Nanobody substitutions against a Bradyrhizobium integrase

The target is a site-specific integrase/recombinase from Bradyrhizobium, or possibly one domain of it: MILTDRLCEKRVAQRTKFYDRKCPGLYVSITAAGVATFSFKFTDRQTGKQRTGWLGIYNPETFTVEDARSKVYGLKAMGARPWPRPSATRRL

The starting binder is a nanobody of 116 residues: QLQLVESGGGLVQAGGSMRLSCAASGTIEYYFMGWHRQAPGKQRELVAKILLFAIHYDDSVKGRFTISRDNTKNTVYLQMNSLKVEDTAVYYCAAQGFFGGDWDYWGQGTQVTVSS

The two are predicted to dock like this:
């Protein structure tokens, strides 16, 4: 599907992942509490293993679907390898 | 490796205005940029950040501070109006890394002192 901000604001019965057709590797995970979190799934060329990087939490004013896409596009455009940065236990 | 340098800090009377600038050593187009501050004895706190399509302010500065950026000059600004003594802090420009929501790139800071 093509991700939208409206999708990120929906309630779900249980944790559900939605992959973006417009930005390959980008997905949003929505919890039953309504928290939508963006991640980027890719294949690590050094190990051949799938890896996932945490991008941010959806917020209609501060971190939208288009912002998440822009992070992924920046990673791809710069050829950046900020890897591996551990998935941080952030917030709280 | 992105380098950030703040300028524009100094001494200002309460009620006054000040504009901070943050010059980056390279393109900031794909970076999420922010201003943080650290008052004496307090933890560093986010003041404002600017994303591609959205701006966020801490509640304590809403209506008084304005963040902006000029991608052609690789510069971020913080316009601070109606300054209060409690705005006294070292102000840091920062850029968020692409993963984890972490602020990976920091300037050295500029002192802002608001006198009554």
């Amino acid at each position: 599907m093509i991700l939208t901000d409206r999708l990120c604001e929906k309630r779900v019965a249980q944790r559900t992942k939605f992959y973006d057709r417009k930005c390959p590797g980008l997905y949003v995970s929505i919890t039953a509490a309504g928290v939508a979190t963006f991640s980027f799934k890719f294949t690590d060329r050094q190990t051949g293993k799938q890896r996932t990087g945490w991008l941010g939490i959806y917020n209609p004013e501060t971190f939208t679907v288009e912002d998440a896409r822009s992070k992924v596009y920046g990673l791809k455009a710069m050829g950046a390898r900020p890897w591996p940065r551990p998935s941080a236990t952030r917030r709280l | 490796q992105l380098q950030l340098v703040e300028s524009g800090g100094g001494l200002v009377q309460a009620g006054g205005s000040m504009r901070l600038s943050c010059a980056a050593s390279g393109t900031i187009e794909y970076y999420f940029m922010g201003w943080h501050r650290q008052a004496p004895g307090k933890q560093r706190e986010l003041v404002a950040k600017i994303l591609l399509f959205a701006i966020h302010y801490d509640d304590s500065v809403k209506g008084r501070f304005t963040i902006s950026r000029d991608n052609t000059k690789n510069t971020v600004y913080l316009q601070m109006n109606s300054l209060k003594v409690e705005d006294t802090a070292v102000y840091y420009c920062a850029a968020q890394g692409f993963f984890g929501g972490d602020w990976d790139y920091w300037g050295q800071g500029t002192q802002v002192t608001v006198s009554s």

The site on the target comprises a helical face from E66 to M78, strand residues including G53 to G56, and a loop from E61 to F63. Numbering runs sequentially along each chain and follows no antibody scheme. Substitutions are always in the binder, and the residues they contact belong to the target. Every structure and outcome here comes from comparing computed models, and none is measured.

The starting design has no reliable pose, so F98 and F99 in its CDR3 loop have no assignable contacts. Does F98L/F99L help, hurt, or make no difference?

It is predicted to help. L98 rests against target K71, G74 and L75, and L99 against G53 and L75. Leucine is hydrophobic but smaller than phenylalanine, and probably fits better where helix meets strand. The two substitutions share the credit, and this variant becomes the running best.

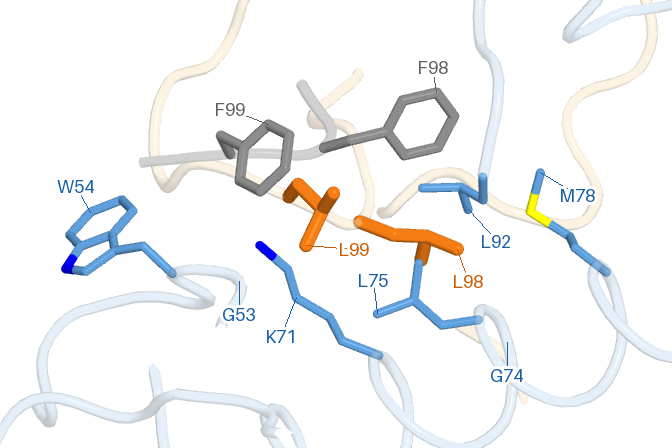
F98L/F99L near target K71, G74 and L75, with the old binder laid onto the new pose, old side chains gray, new ones orange and target residues blue. These views use one predicted model apiece and draw its polar contacts as dashes; a bond that most other predictions lack is treated as absent in the text.

T27 in CDR1 has no steady partner, while K49 in CDR2 forms a salt bridge with target D67 and a hydrogen bond to the T62 backbone. What is the expected binding outcome of T27F/K49D?

Probably greatly diminished binding, with no dependable pose. Aspartate would put a negative charge near target D67, where lysine supplies a positive one. That is a likely cause, though T27F may contribute.

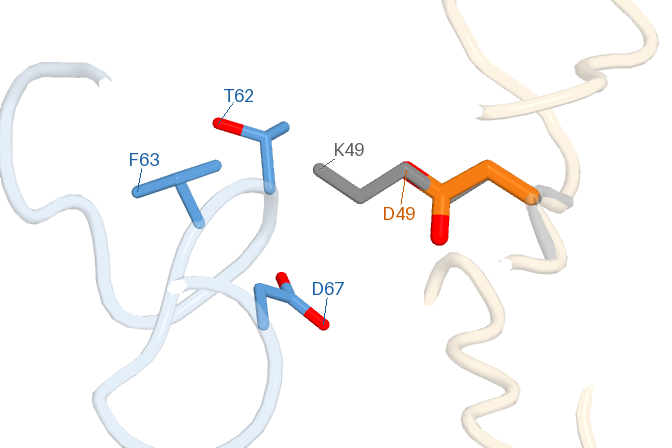
K49D laid onto the earlier pose, beside target T62, F63 and D67.

In CDR3, the G97 backbone hydrogen-bonds to target K71 and L98 covers K71, G74 and L75, while binder T27 remains free. What would you expect from T27F/G97Q/L98S?

Expect much weaker binding. The binder cannot be placed with confidence. Serine plausibly gives up leucine's hydrophobic cover of the helix, but the three effects cannot be separated.

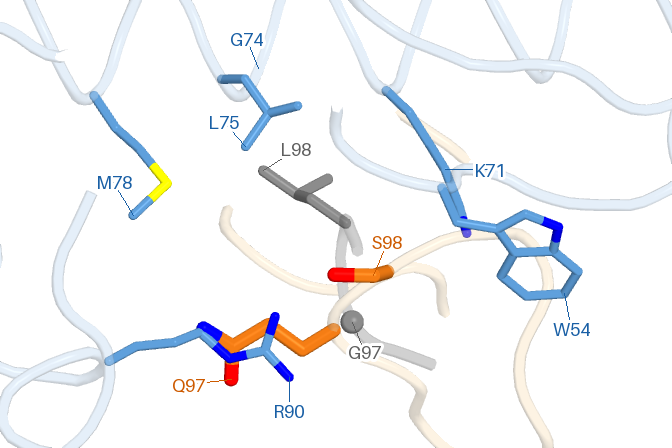
G97Q and L98S laid onto the earlier pose, near target K71, G74 and L75.

In CDR1, E29 makes a salt bridge with target R81, and Y30 lies against G74, A77 and M78. Is E29D/Y30F harmful or helpful to the complex?

Harmful, by prediction, and the pose becomes uncertain. Both substitutions are conservative, yet the shorter aspartate may reach target R81 poorly, and phenylalanine lacks tyrosine's hydroxyl. There are no reliable contacts to settle which matters.

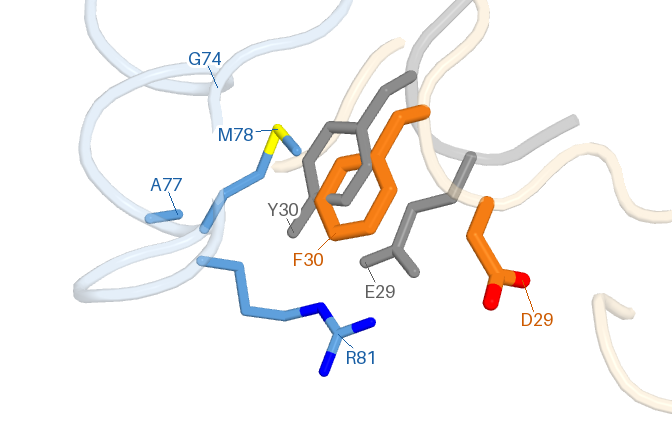
E29D/Y30F with target G74, A77, M78 and R81.

Y30 touches target G74, A77 and M78, and G97 bonds to K71 through its backbone. Is the binder with Y30N/G97P weaker or stronger?

Neither, as modelled. N30 touches only M78, and P97 keeps the backbone bond. The broad tyrosine contact appears dispensable, unless proline offsets its loss. The running best is unchanged.

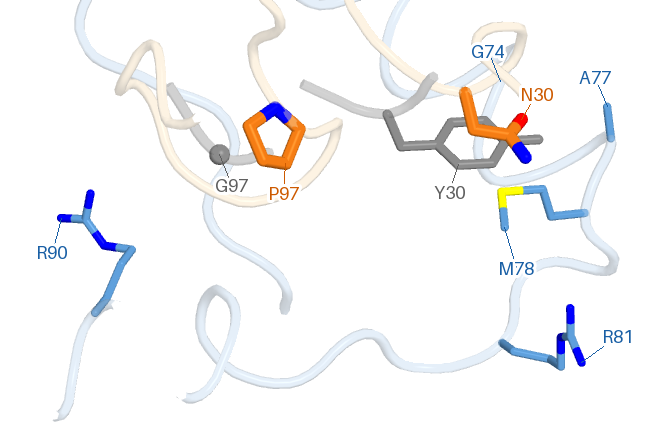
Y30N/G97P with target G74, A77, M78 and R81.

A54 in CDR2 sits against target E66, and G97 has its backbone bond to K71. Is the A54T/G97P variant better, worse, or a tie?

Better, in the prediction. T54 keeps the E66 contact and adds a hydrogen bond to target S70, while P97 preserves the bond to K71. The new hydroxyl is a plausible source of the gain, though proline may also help by stiffening CDR3. Both substitutions join the running best.

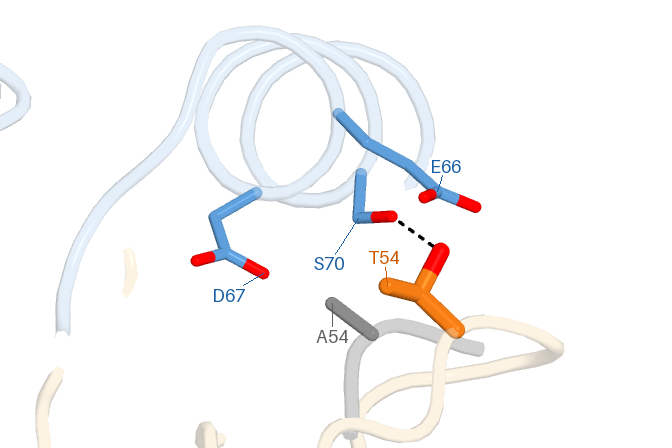
A54T with target E66, D67 and S70.

L51 in CDR2 leans on target S70 and K71, and L98 on K71, G74 and L75. L99 meets G53 and L75 and bonds through its backbone to R85. How would you rate L51T/L98E/L99F: helps, hurts, or neutral?

It is predicted to hurt badly, leaving no settled pose. Three leucines around the helix give way to a polar, a charged and a bulkier residue, which probably disrupts the central hydrophobic fit.

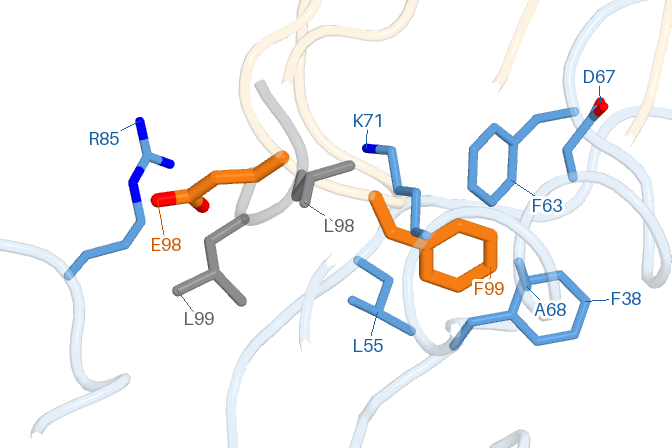
L98E and L99F laid onto the earlier pose, with target L55, F63, K71 and R85.

F32 in CDR1 lies against target D67 and K71, while G101 in CDR3 only grazes W54, L55, G56 and K71. What binding outcome is expected of F32Y/G101L?

Probably a large loss of binding. No trustworthy pose emerges, so contacts cannot explain it. An added hydroxyl may be awkward beside the helix, or leucine may distort CDR3.

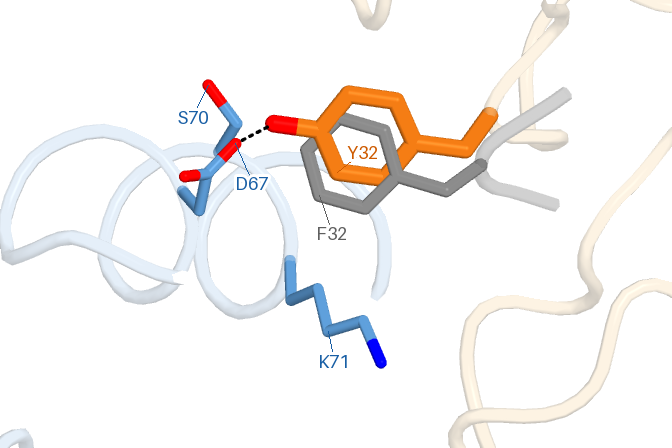
F32Y with target D67, S70 and K71.

H56 in CDR2 hydrogen-bonds to the backbone of target E61, and G101 skims the strand. What would you expect if H56R/G101F were applied?

Expect roughly unchanged binding. R56 forms salt bridges with target E66 and D67 and a hydrogen bond to T64. F101 spreads over T37 and W54 through I57, and binder Y30 gains contact with R81. The cost of desolvating and ordering larger side chains may cancel these gains. Neither substitution is kept.

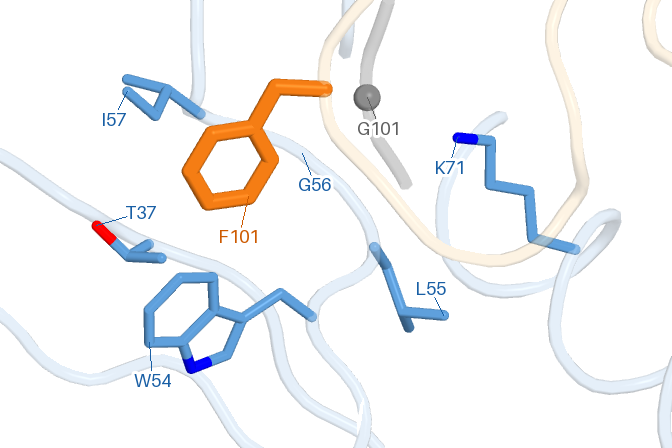
G101F with target T37, W54, L55, G56 and I57.

Y30 and L98 both rest on the target helix around G74, and G101 lightly touches the strand. Would Y30E/L98N/G101S harm or help the complex?

The prediction is severe harm, with no credible pose. As in the serine and glutamate variants, a polar residue at binder position 98 accompanies a large loss. This suggests a need for hydrophobic contact there, although each case includes other substitutions.

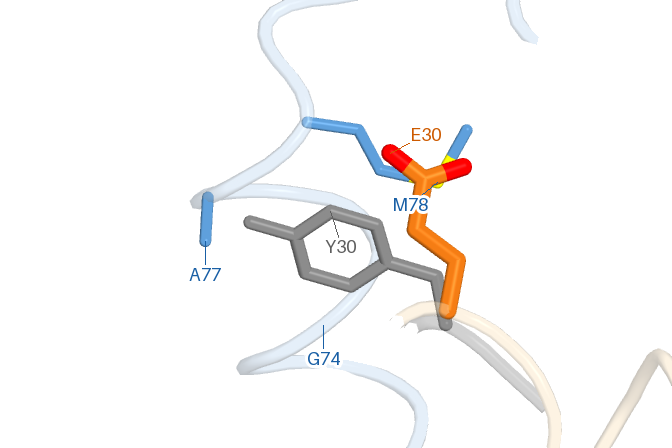
Y30E laid onto the earlier pose, beside target G74, A77 and M78.

Y30 contacts target G74, A77 and M78, L52 in CDR2 contacts Y73, and D104 in CDR3 forms a salt bridge with R85. Weaker or stronger: the binder with Y30H/L52Y/D104N?

Much stronger, as computed. Y52 reaches both Y73 and G74, H30 keeps only M78, and N104 has no lasting contact. Binder H56 also settles against target E61. The aromatic ring at 52 may cover the helix better, since G74 leaves its surface open, but no substitution is isolated. All three enter the running best.

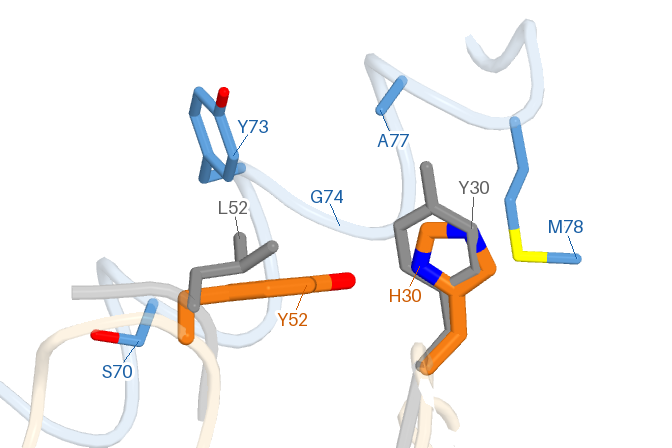
Y30H and L52Y with target Y73, G74, A77 and M78.

Y52 now covers target Y73 and G74. In CDR3, the G100 backbone hydrogen-bonds to the W54 backbone and to K71. Would you tag Y52H/G100F as better, worse, or a tie?

Far worse, by prediction. H52 keeps the same neighbours, and F100 lies on target W54 with that backbone bond intact, but the bond to K71 disappears. Binder L51 and F53 gain helix contacts while H56 loses its packing against E61. The smaller ring at 52 may cover less surface, or the loop may need glycine's flexibility at 100.

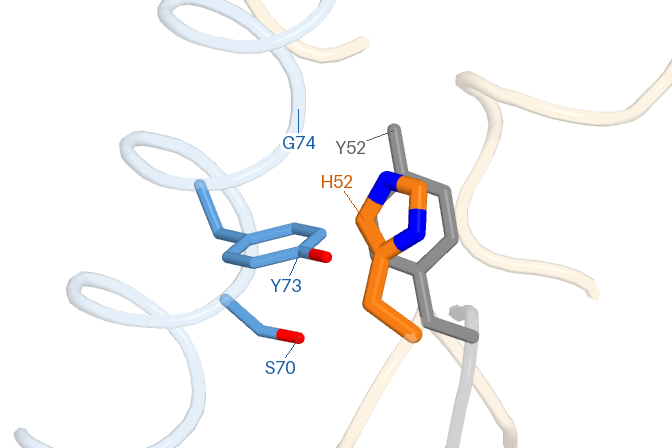
Y52H with target S70, Y73 and G74.

H30 touches target M78, and K49 holds both D67 and the T62 backbone. Does H30W/K49H help, hurt, or leave things level?

It hurts in the model. W30 reaches A77, M78 and R81, and binder E29 pairs with R81. H49 touches T62 and hydrogen-bonds to D67 without a salt bridge, while binder T54 loses its bond to S70. Extra contact at the rim apparently fails to repay the weakened polar anchors.

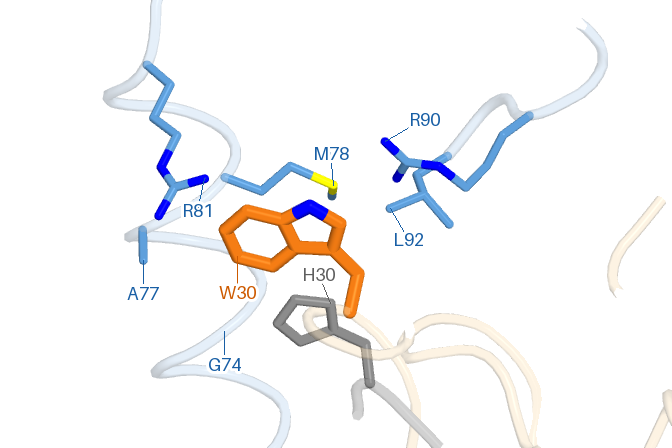
H30W with target G74, A77, M78 and R81.

L98 and L99 share target L75, with the first also touching K71 and G74 and the second G53. What is the expected effect of L98F/L99F on binding?

Probably much diminished binding. The pose shifts, and both rings reach target W83 and P84, among other residues. Binder L46 and K49 lose their hold on T62, and Y52 leaves Y73. The larger rings seem to gain their contacts by pulling the rest of the interface out of register.

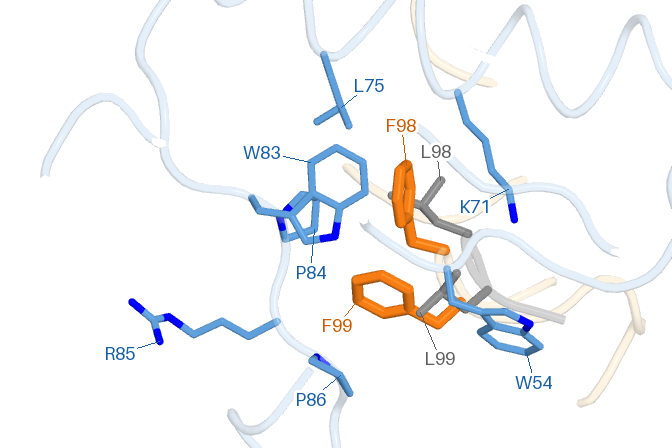
L98F/L99F near target W54, L75, W83 and P84, with the old binder laid onto the new pose.

Y52 lies over target Y73 and G74, Q96 in CDR3 touches and hydrogen-bonds to K71, and G101 brushes the strand. What would you expect of Y52L/Q96E/G101Q against the target?

Expect far weaker binding. E96 forms a salt bridge with K71, and Q101 meets W54 and G56 and bonds to the I57 backbone. However, L52 touches only Y73, and binder H56 no longer rests against E61. The result fits a preference for tyrosine at 52, though burying a charge at 96 could also be costly.

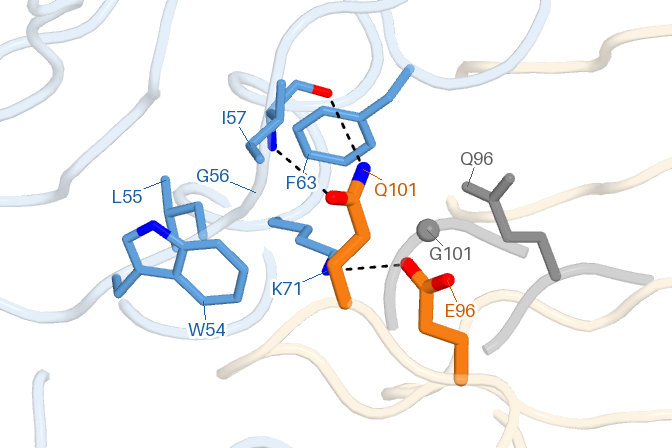
Q96E and G101Q with target W54, G56, I57 and K71.

G101 has only glancing contacts, and its neighbour D102 rests on target W54. Is G101N/D102V helpful or harmful?

Harmful, as predicted. N101 touches target G56, but V102 has no stable partner. Losing the W54 contact may explain the decline, as may a change in the loop's preferred shape.

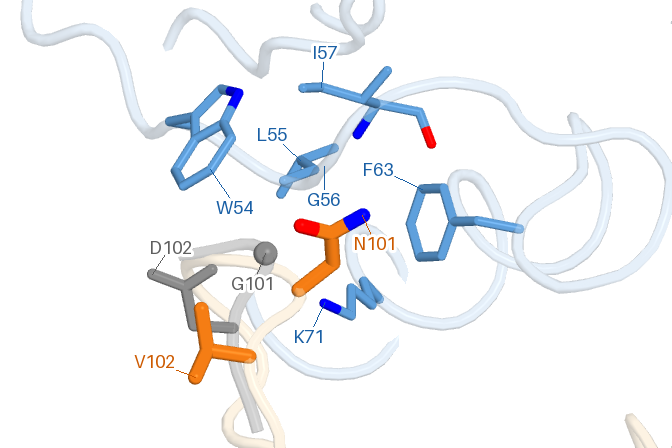
G101N/D102V with target W54, L55, G56 and I57.

F32 meets target D67 and K71, the P97 backbone bonds to K71, and G101 skims the strand. Does F32Y/P97R/G101Y make the binder weaker or stronger?

Weaker, in the computed comparison. Y101 covers target W54, G56 and I57, and binder Y32 and H56 both hydrogen-bond to D67. Yet binder K49 loses its salt bridge to D67, R97 hardly reaches K71, and Q96 loses its packing there. The new bonds seem to displace more useful interactions.

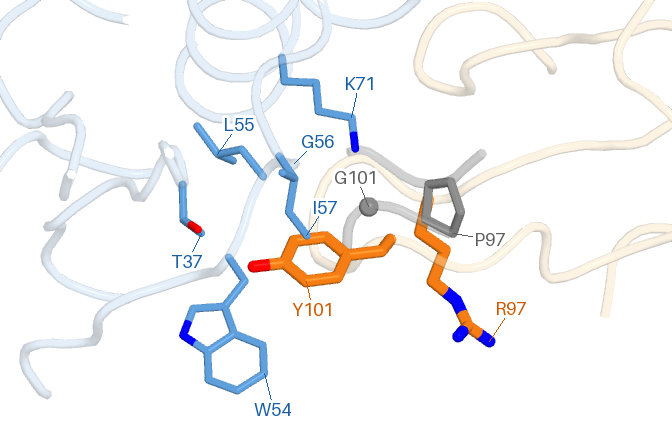
P97R and G101Y with target W54, G56, I57 and K71.

F32 sits against target D67 and K71, T54 touches E66 and bonds to S70, and G101 lies lightly by the strand. Is F32D/T54F/G101S better, worse, or tied?

Far worse, according to the model. D32 brings a negative charge close to target D67. F54 contacts E66, S70 and Y73 without the hydrogen bond, and S101 meets F63. Binder G100 switches its backbone pairing from W54 to L55, and L99 leaves G53. Repulsion, the lost bond and the slipped loop could all contribute.

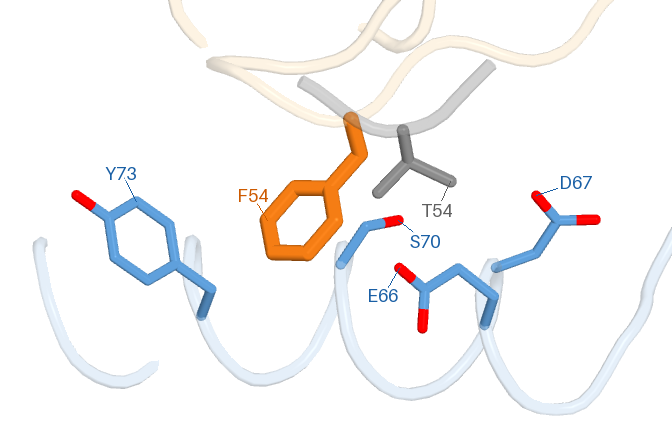
T54F with target E66, D67, S70 and Y73.

H30 contacts target M78, while H56 rests against E61 and bonds to its backbone. How does H30Y/H56R rate: helps, hurts, or neutral?

It is predicted to hurt. Y30 spreads across G74, A77, M78 and R81 and hydrogen-bonds to R81, but R56 only grazes the target loop. Losing the hold on E61 is a plausible cost. In the earlier, neutral variant carrying H56R, arginine finds salt bridges that are absent here.

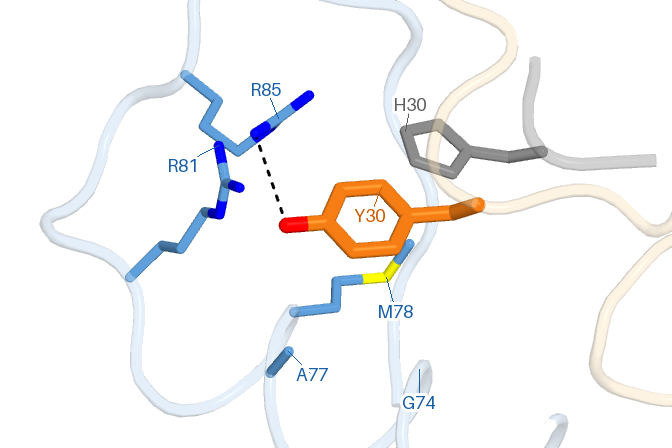
H30Y with target G74, A77, M78 and R81.

The best design overall carries Y30H/L52Y/A54T/G97P/F98L/F99L/D104N. It has a confidently modelled interface, and its predicted binding is far better than that of the start. Its sequence is: QLQLVESGGGLVQAGGSMRLSCAASGTIEHYFMGWHRQAPGKQRELVAKILYFTIHYDDSVKGRFTISRDNTKNTVYLQMNSLKVEDTAVYYCAAQPLLGGDWNYWGQGTQVTVSS

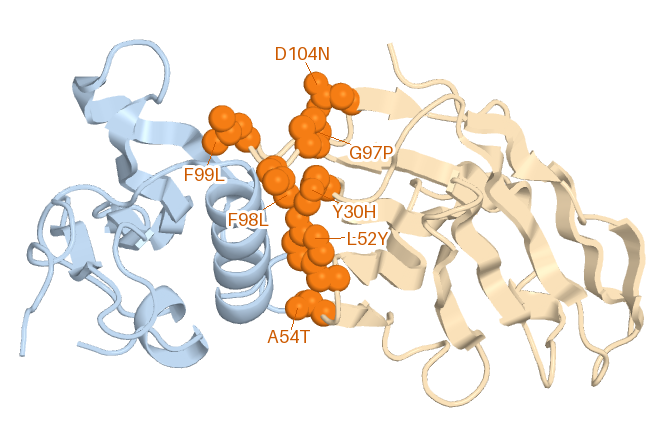
The whole final complex, with the target pale blue, the binder pale orange and side chains that differ from the start as orange spheres.

Against this target, the predictions favor a binder that surrounds target K71 and covers the neighbouring helix. Leucines at binder positions 98 and 99 supply hydrophobic contact of moderate size around L75, while F32, L51 and Q96 flank K71 and Y52 lies over Y73 and G74. The backbones of binder P97 and G100 bond to K71, and G100 also pairs with the target strand at W54, beside the contact made by D102.

Toward the acidic end of the site, the predictions favor lysine at binder position 49 for target D67 and T62, threonine at 54 for S70, and histidine at 56 for E61. Histidine suffices at 30, where larger rings come with no net gain. They disfavor variants with acidic residues near target D67, polar residues at binder position 98, paired phenylalanines at 98 and 99, or replacements for F32 and Y52. These preferences are inferred from substitutions made in groups, but one pattern recurs: added contacts do not improve predicted binding when they displace the existing anchors.